User: The target is a cupin domain-containing protein from Halosegnis. Every structure and every binding outcome discussed here is computed; none has been measured.
Target sequence: MEKVSVADVEPGGMGAADRRGLTDALDASGLAINHYRVDPGEGLSGGLHTHMDQEEIFYVIEGEVTFTVGYDGDESVVLEAEEAIRFAPGEYQTSENTGDGEAAVIALGAPRESGDVRLPQPCPEGDSDNMQMQFGDDGMVLVCPECGTELDA
Starting minibinder: RKYRALIFRIMINSFRLFLRAPGRDPRLEDVFEEVLEIIESFEGGVIVNARLDPEQGMAEVDFRMPKEDVEELRERLREFLEQQ

Here is the predicted structure of the unmutated complex.
């Protein structure tokens, strides 16, 4: 049995949102859990994406968060405190605090690891509808999962 | 290739571009200014927010553009950045 206070976990990750990873602190094996504090206009992610190998659940503790949903980002769902949303593997989402004050959110992922993140960007050779995010020598690149074509602009 | 740019969709017709150099780069501001001008050269291209961190070799911009134009934007950015 492991117990942790969010206040005792160091903020991790880059960007404006206060992200605290609880997965390692709890020695979790079957799922990932992150705590976010988000100011108005900040997002939990960089943009629309999906995990091909992981389901995600977001639970809003406090405040308001709007999820943009779908390959084209043409649907939105507003969550308030004590509301939750689930994304199946392959479902596209991104989110932003659209309220007037700070929001607090729990993010869950299962299984614990995600090795296949896709963006709603077609391969320029037409071999895939969703390029895979990878890290190259100079940071992040998009790679076609079918033909290996790289796209960096 | 010295500079890399990646574009994420935030929502319909709304995007975020990340521009990265291999490290601290004194030319990053000038390169980024040209990237902003290229975005604005599109009809409907509008800069929403921009941030530059020359010490980290990073810049980012949120912009709006018809989603149909983004592939052409990628091509023009690739051509420009390959010449830097």
């Amino acid at each position: 049995m492991e117990k942790v206070s969010v206040a005792d976990v160091e903020p991790g990750g880059m960007g404006a949102a206060d992200r605290r990873g609880l997965t390692d602190a709890l020695d979790a094996s079957g799922l990932a859990i992150n705590h976010y504090r988000v100011d108005p206009g900040e997002g939990l992610s960089g943009g629309l994406h999906t995990h091909m190998d992981q389901e995600e659940i977001f639970y809003v503790i406090e405040g308001e968060v709007t999820f943009t949903v779908g390959y084209d980002g043409d649907e939105s769902v507003v969550l308030e405190a004590e509301e939750a949303i689930r994304f199946a593997p392959g479902e596209y989402q991104t989110s932003e605090n659209t309220g007037d004050g700070e929001a607090a959110v729990i993010a869950l992922g299962a299984p614990r690891e995600s090795g296949d993140v896709r963006l709603p960007q077609p391969c320029p050779e037409g071999d895939s509808d969703n390029m895979q995010m990878q890290f190259g020598d100079d940071g992040m690149v998009l790679v076609c999962p079918e033909c290996g074509t790289e796209l960096d602009a | 290739r010295k500079y890399r740019a990646l574009i994420f969709r935030i929502m319909i017709n709304s995007f975020r571009l990340f521009l990265r150099a291999p490290g601290r780069d004194p030319r990053l501001e000038d390169v980024f200014e040209e990237v902003l001008e290229i975005i604005e050269s599109f009809e409907g291209g509008v800069i929403v927010n921009a941030r530059l961190d020359p010490e980290q070799g990073m810049a980012e911009v949120d912009f709006r553009m018809p989603k149909e134009d983004v592939e052409e934007l990628r091509e023009r950015l690739r051509e420009f950045l390959e010449q830097q």
The first trial is R74M. Arg74 sits on the binder's second helix, where it hydrogen-bonds to the target's Gln121 and to the backbone of the target's Ala153, and lies against Leu151 and Ala153. Is the R74M variant a gain or a loss for binding, in your view?

Model: Seemingly a loss, by the predictions, so the baseline stays as it is. The model gives no reliable placement for the variant, so Met74's contacts can't be read. A likely reason is that methionine is uncharged and a poor substitute for arginine's hydrogen bonding.

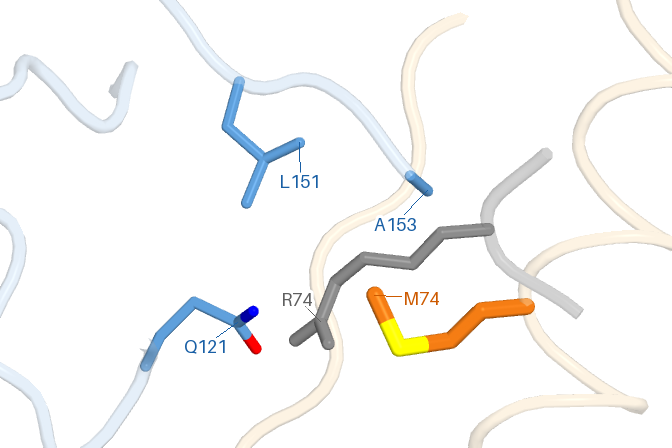
R74M in close-up, with the old side chain in gray, the new one in orange and the target's Gln121, Leu151 and Ala153 in blue. Each close-up shows one of several predicted models, with close polar atoms joined by dashes; the text counts only contacts that most of the models share.

User: Next is R4Y, on the binder's first strand. Arg4 forms salt bridges with the target's Asp138 and Asp152 and also lies against Asp138. After R4Y, does the binder attach to the target better than before?

Model: No, it is predicted to attach less well, and Arg4 is kept. Again there is no trustworthy pose to show what Tyr4 touches. Tyrosine is neutral here, so it presumably cannot replace the salt bridges to the two aspartates.

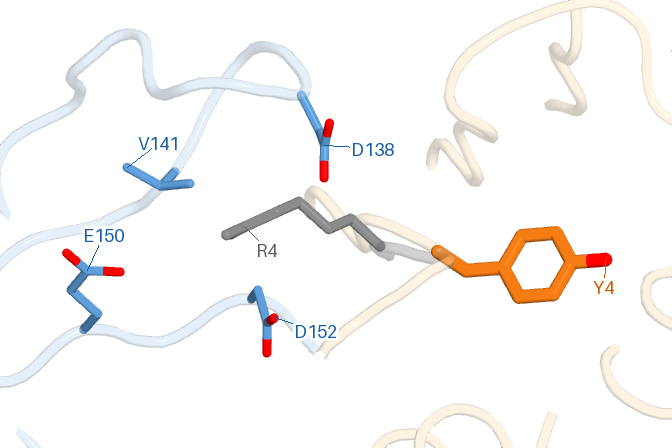
R4Y laid onto the earlier design's pose, near the target's Asp138, Val141, Glu150 and Asp152.

User: The same position is tried with R4F. The baseline is unchanged, so Arg4 still pairs with the target's Asp138 and Asp152. Is the R4F variant expected to keep, gain or lose binding?

Model: It is likely to lose binding, and the baseline stands. The modelled pose is too uncertain to list contacts for Phe4. As with tyrosine, the probable problem is the missing positive charge: an aromatic ring, with or without a hydroxyl, doesn't make up for it.

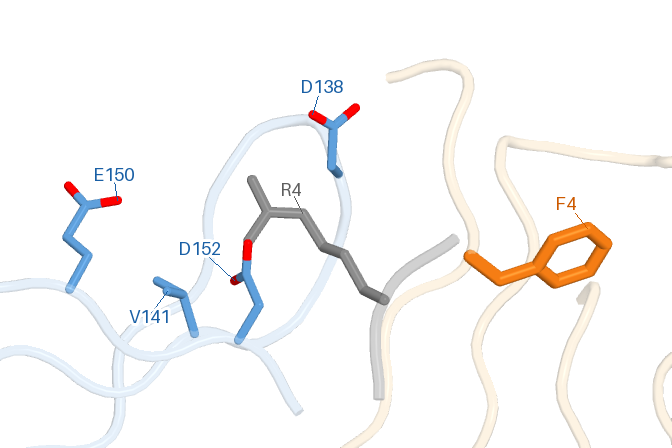
R4F in close-up, with the target's Asp138, Val141, Glu150 and Asp152.

User: Now I10L, also on the first strand. Ile10 makes only light contact with the target's Gly46, Leu48, Thr68 and Thr94. How does binding shift, if at all, with this variant?

Model: It shifts upward in the predictions, so I10L joins the baseline. Leu10 keeps those light contacts and adds a similar one with the target's Gly47. Leucine and isoleucine are equally greasy and the same size, differing only in branching, so the contacts explain little of the gain.

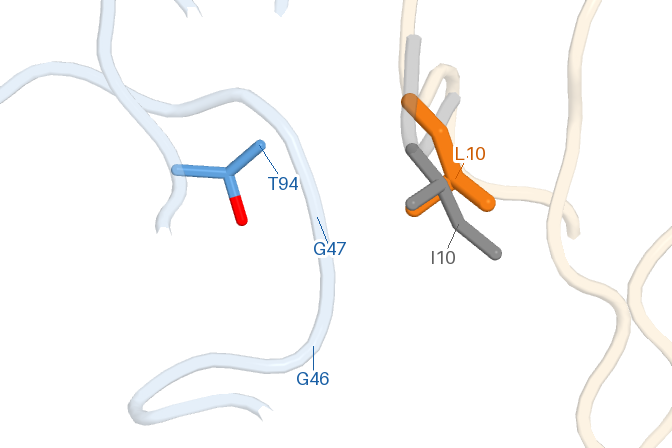
I10L in close-up, beside the target's Gly46, Gly47 and Thr94.

User: The next trial is N49K. Asn49 is on the binder's third strand and has no steady contact with the target. Does N49K improve, impair or maintain binding?

Model: It likely improves binding, and Lys49 enters the baseline. In the model, its side chain hydrogen-bonds to the backbone of the target's Gly41. Elsewhere, the binder's Arg16 gains a hydrogen bond to the backbone of the target's Ser45. The plausible reason is reach: lysine is longer than asparagine and can get to a surface that asparagine leaves alone.

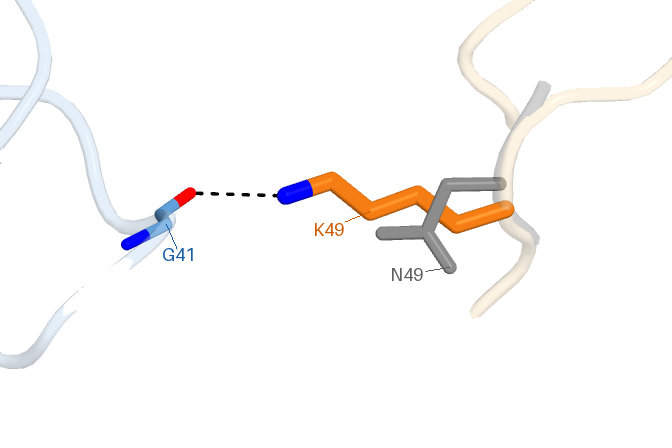
N49K in close-up, with the target's Gly41.

User: Then M11G, on the first strand. Met11 lightly touches the target's Leu48, Thr68, Asp72 and Gly73. After this edit, is predicted binding going down?

Model: No, it is predicted to stay level, and the baseline keeps Met11. Gly11 lightly touches the same target residues. Around it, the binder's Ile12 now rests against the target's Asp74, and Arg20 hydrogen-bonds to the backbone of Asp138. In exchange, Arg1 loses its salt bridge with Asp152, and Arg9 and Arg16 lose hydrogen bonds to the backbones of Tyr71 and Ser45. These gains and losses may roughly cancel.

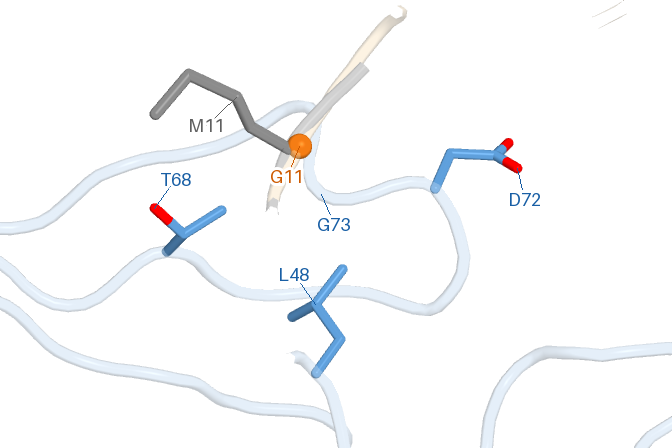
M11G in close-up, near the target's Leu48, Thr68, Asp72 and Gly73.

User: The next edit is G57E, on the binder's fourth strand. Gly57 has no steady contact with the target. Is the G57E variant a gain or a loss?

Model: Seemingly a loss, as modelled, so Gly57 remains. Glu57 doesn't reach the target either. The one recorded change is that the binder's Arg1 loses its salt bridge with the target's Asp152. That bridge also disappeared with M11G, which held level, so the contacts don't really explain this result.

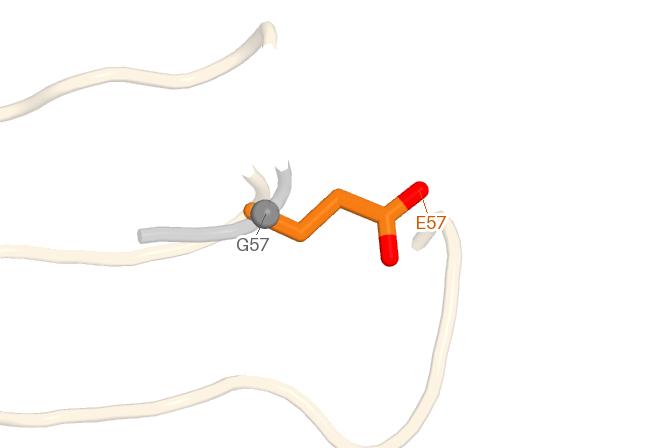
G57E in close-up, with no target residue close enough to be drawn.

User: Consider F8S, on the first strand. In the current baseline, Phe8 lies against the target's Gly46, Gly47, Leu119 and Met140. Does the binder attach better after F8S?

Model: No, it is predicted to attach less well, and Phe8 is kept. Ser8 only grazes Gly46, Gly47 and Leu119, and no longer meets Met140. The binder's Arg20 gains a hydrogen bond to the backbone of the target's Asp138, but Arg16 loses the one to Ser45, and Arg78 no longer rests against Ala153. Serine is probably too small and polar to cover this largely nonpolar patch.

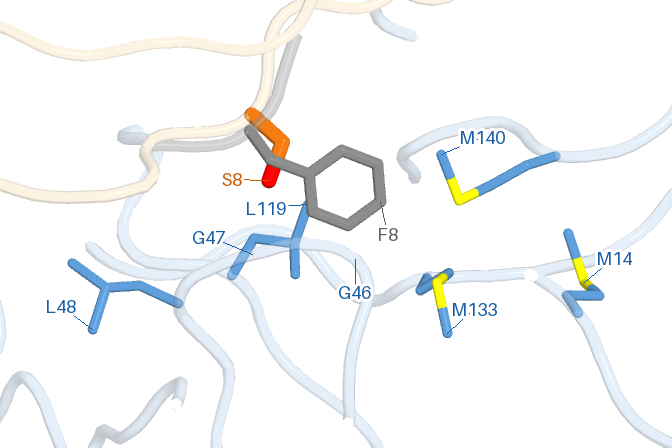
F8S in close-up, among the target's Gly46, Gly47, Leu119 and Met140.

User: Position 10 comes up again, with L10W. Leu10 has light contact with the target's Gly46, Gly47, Leu48, Thr68 and Thr94. Should L10W keep, gain or lose binding?

Model: It is likely to lose binding, by a wide margin, so Leu10 stays. Trp10 presses against the target's Thr94, Ser95 and Glu96, while the binder's Arg16 loses its hydrogen bond to the backbone of Gly46. Tryptophan is much larger than leucine, and its bulk may disturb neighboring contacts. Firmer contact at one residue is evidently no guarantee of a better prediction.

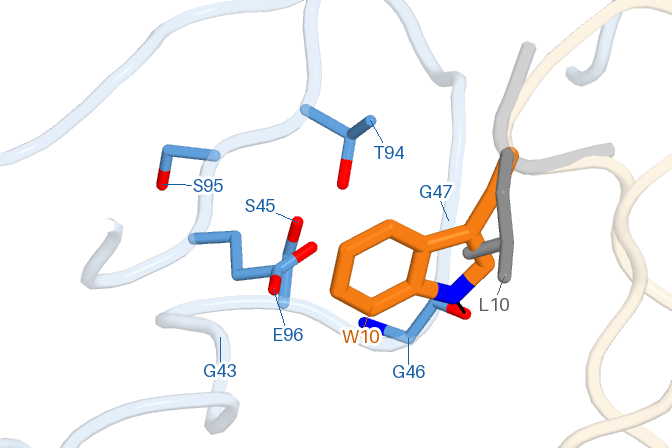
L10W in close-up, with the target's Gly46, Gly47, Thr94, Ser95 and Glu96.

User: The next trial combines M11G, S14R and Q83S. Met11 has the light contacts described earlier. Ser14, on the second strand, and Gln83, on the second helix, have no steady contact with the target. How does binding shift with all three?

Model: It shifts upward, by prediction, and all three edits enter the baseline. Arg14 forms a salt bridge with the target's Glu96. Gly11 keeps its light contacts, and Ser83 touches nothing steadily. The binder's Ile12 now rests against Asp74 and Arg51 pairs with Glu42, though Arg9 loses its hydrogen bond to the backbone of Tyr71. M11G alone was level on this same baseline, so it doesn't account for the gain by itself. Arg14's new charge pairing is the likeliest contributor, but S14R and Q83S were not separated.

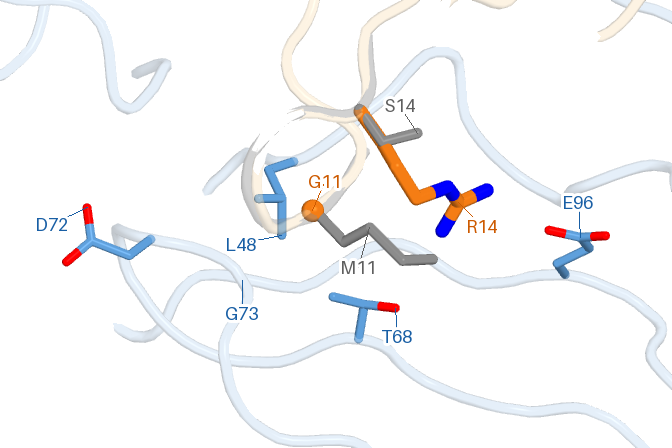
M11G and S14R in close-up, with the target's Leu48, Thr68, Asp72, Gly73 and Glu96.

User: Now F18Y, on the second strand, where Phe18 lies against the target's Gly46. Does F18Y improve, impair or maintain binding?

Model: It likely maintains binding, so the baseline keeps Phe18. Tyr18 rests against the same glycine, and no other contact changes. The two side chains share an aromatic ring, and the added hydroxyl finds no recorded partner on the target, which fits a level result.

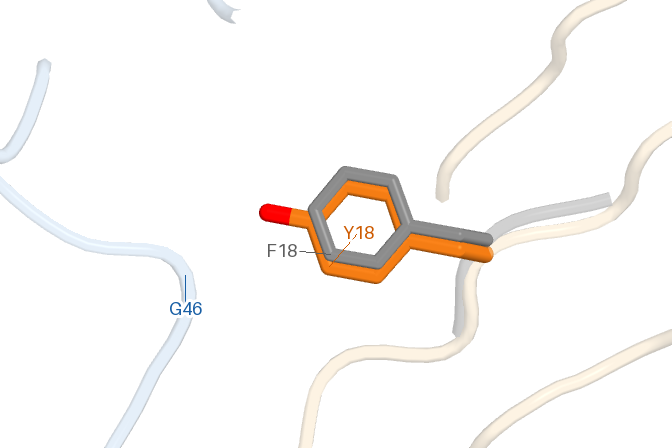
F18Y in close-up, against the target's Gly46.

User: The next trial pairs R1M with R74M. Arg1, in a loop at the start of the binder, has a salt bridge with the target's Asp152. Arg74 hydrogen-bonds to Gln121 and lies against Leu151 and Ala153. With both edits, is predicted binding going down?

Model: Yes, it is predicted to go far down, and both arginines stay. Neither methionine holds a steady contact, and the whole pose shifts. The binder's Leu6, Phe8 and Phe18 settle against the target's Leu151, Leu142 and Ala153 respectively, while Arg4 loses its contacts with Asp138 and Asp152. Removing two positive charges from a binder that faces acidic residues is a plausible cause. R74M also looked worse alone, on an earlier baseline, but the share due to R1M is unknown.

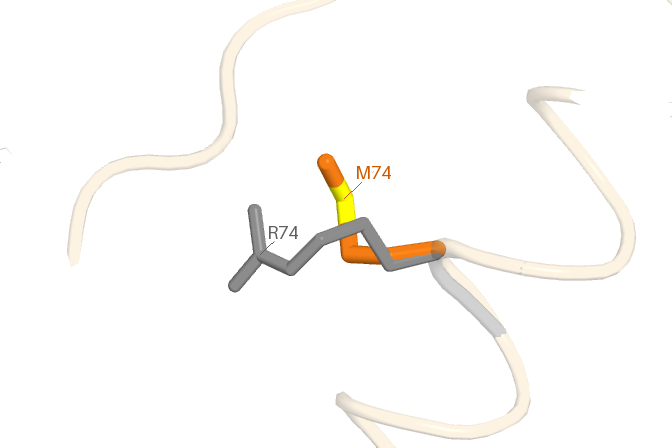
R74M, with the old binder laid onto the new pose and no target residue close enough to be drawn.

User: Next come L6M and F8K together, both on the first strand. Leu6 lies against the target's Met140 and Asp152, and Phe8 against Gly46, Gly47, Leu119 and Met140. Is this variant a gain or a loss?

Model: Seemingly a loss, and a large one in the predictions, so neither edit is kept. Met6 contacts Met140 and Leu142 instead of Asp152. Lys8 still rests against Gly46, Gly47 and Met140 but gives up Leu119. A charged lysine probably suits this greasy patch poorly, in line with the F8S result, although L6M was not tested separately.

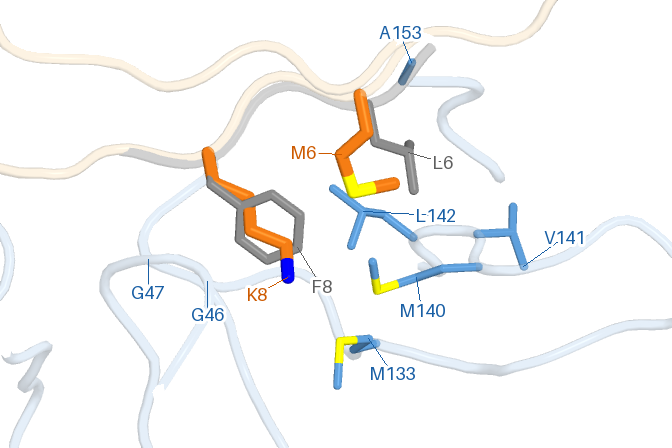
L6M and F8K in close-up, around the target's Gly46, Gly47, Met140 and Leu142.

User: Now R9I with L10F. Arg9's backbone hydrogen-bonds with the backbone of the target's Leu48, while its side chain lies against Leu48 and Asp72 and forms a salt bridge with Asp72. Leu10 keeps its light contacts. Does the binder attach better with both edits?

Model: No, it is predicted to attach far less well, and the baseline is unchanged. Ile9 keeps the backbone bond and the contact with Leu48 but loses Asp72, which the binder's Lys67 now pairs with instead. Phe10 lightly touches Gly41, Gly46, Thr68, Thr94, Ser95 and Glu96. Elsewhere, Arg4 loses its salt bridge with Asp138, Lys49 its bond to Gly41, and Arg74 its contact with Leu151. Phe10's size may be the trouble, as with tryptophan, but the pair leaves that unproven.

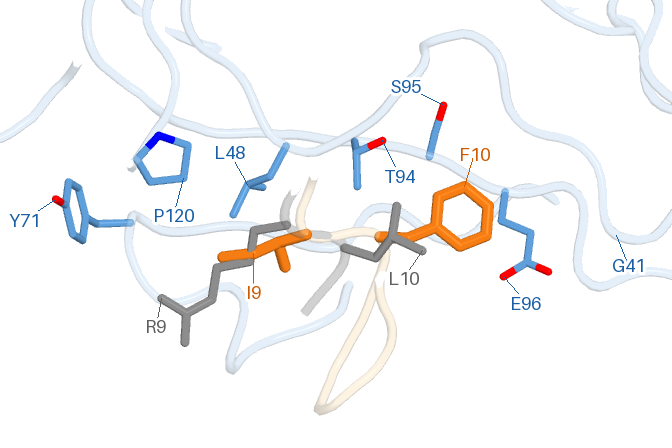
R9I and L10F in close-up, near the target's Leu48, Thr94, Ser95 and Glu96.

User: Position 9 returns with R9L, joined by I12V. Arg9 has the contacts just described, and Ile12, in a loop, lies against the target's Asp74. Is this variant expected to keep, gain or lose binding?

Model: It is likely to gain binding, and both edits join the baseline. Leu9 keeps the backbone bond with Leu48 and still rests against Leu48 and Asp72. Val12 stays against Asp74. The binder's Lys67 takes up the salt bridge with Asp72, which may be why the charge at position 9 can be spared. The two edits' shares are not separated.

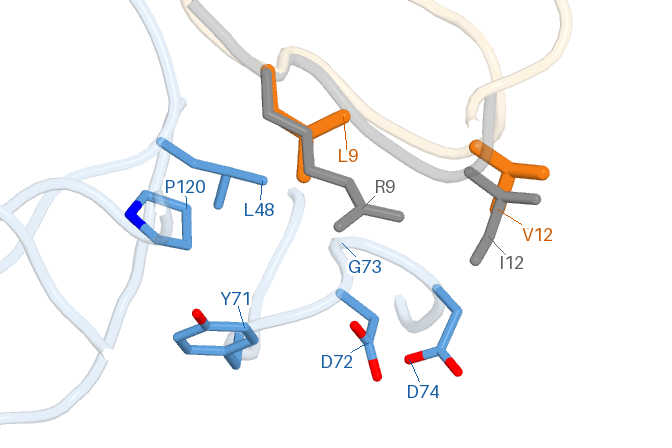
R9L and I12V in close-up, with the target's Leu48, Asp72 and Asp74.

User: The next trial joins A5W, M58I and L77V. Ala5, on the first strand, has a backbone-to-backbone hydrogen bond with the target's Ala153. Met58, on the fourth strand, has no steady contact, and Leu77, on the second helix, lightly touches Ala153. How does binding shift?

Model: It shifts downward in the predictions, so none of the three is kept. Trp5 lies against Ala153 and its side chain hydrogen-bonds to the backbone of Asp152, but the backbone bond with Ala153 is gone. Ile58 and Val77 have no steady contact. The binder's Leu6 also loses Asp152, and Phe18 loses Gly46. Swapping a small alanine for a bulky tryptophan may upset the strand's fit, though the trial can't single it out.

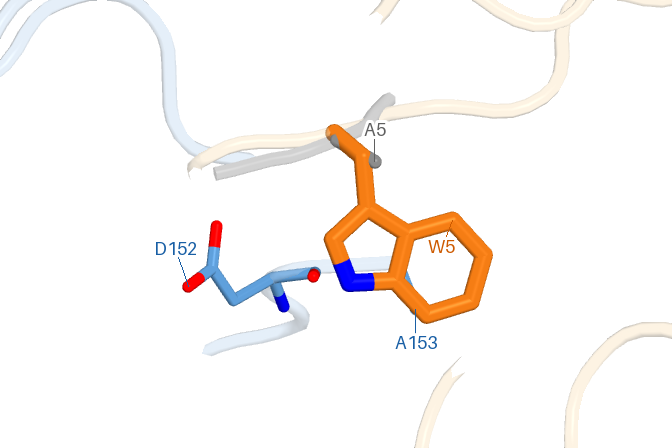
A5W in close-up, beside the target's Asp152 and Ala153.

User: Now R4K, V12L and E71Q. Arg4 still pairs with the target's Asp138 and Asp152, Val12 lies against Asp74, and Glu71, on the second helix, lightly touches Gln121. Does the combination improve, impair or maintain binding?

Model: It likely impairs binding, and severely, so the baseline stands. Lys4 only grazes Asp152 and has lost Asp138. Leu12 gains a backbone-to-backbone hydrogen bond with Gly73, Gln71 has no steady contact, and the binder's Arg1 loses its salt bridge with Asp152. Lysine keeps the positive charge but is not arginine's equal in hydrogen bonding, which may matter here. The other two edits cloud the verdict.

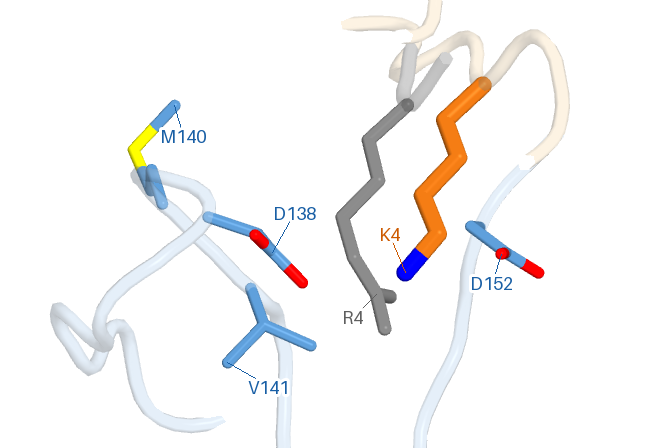
R4K in close-up, with the target's Asp138, Met140, Val141 and Asp152.

User: Which design comes out best overall?

Model: The one reached with R9L and I12V, which also carries I10L, N49K, M11G, S14R and Q83S. It is predicted to be far better than the starting design.
Best design: RKYRALIFLLGVNRFRLFLRAPGRDPRLEDVFEEVLEIIESFEGGVIVKARLDPEQGMAEVDFRMPKEDVEELRERLREFLESQ

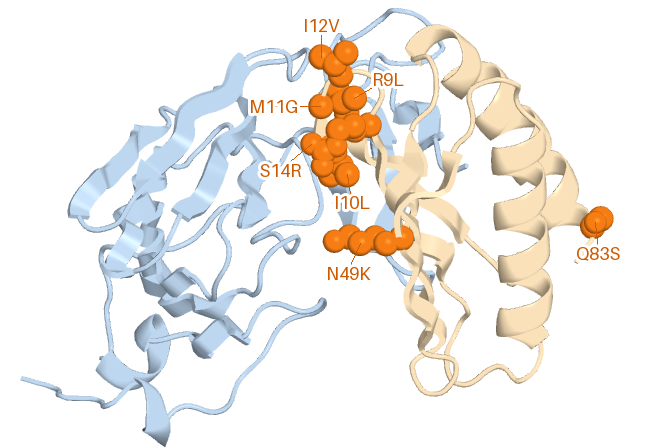
The whole final complex, with the target in pale blue, the binder in pale orange and the side chains that differ from the start as orange spheres.

User: So what does this target want from a binder?

Model: The predictions favor positive charge facing the target's acidic residues. Arginine at position 4 answers Asp138 and Asp152: tyrosine and phenylalanine each looked worse there, and lysine did far worse, though alongside other edits. Arg74 also merits keeping, since methionine looked worse alone. Arg1 probably helps, but its removal was never isolated. Lys49 near Gly41 and Glu42 is favored on its own evidence, while Arg14 opposite Glu96 is promising but came in a group.

Between these charges, the predictions favor a nonpolar first strand. Position 8 wants a large greasy side chain such as phenylalanine against Gly46, Gly47, Leu119 and Met140; serine looked worse, and lysine failed in a pair. Position 10 wants leucine, with tryptophan strongly disfavored and phenylalanine suspect. Leucine suits position 9 while Lys67 covers Asp72, but isoleucine there remains unresolved because it was tried only with L10F. Small alanine at position 5 seems safer than tryptophan, again with some doubt.

Some positions are more tolerant: 18 accepts phenylalanine or tyrosine, and 11 accepts methionine or glycine. What the predictions advise against is stripping arginines from the acidic contacts, putting polar or charged groups on the greasy patch, crowding position 10 with aromatic bulk, and placing glutamate at position 57, even though that residue never touches the target.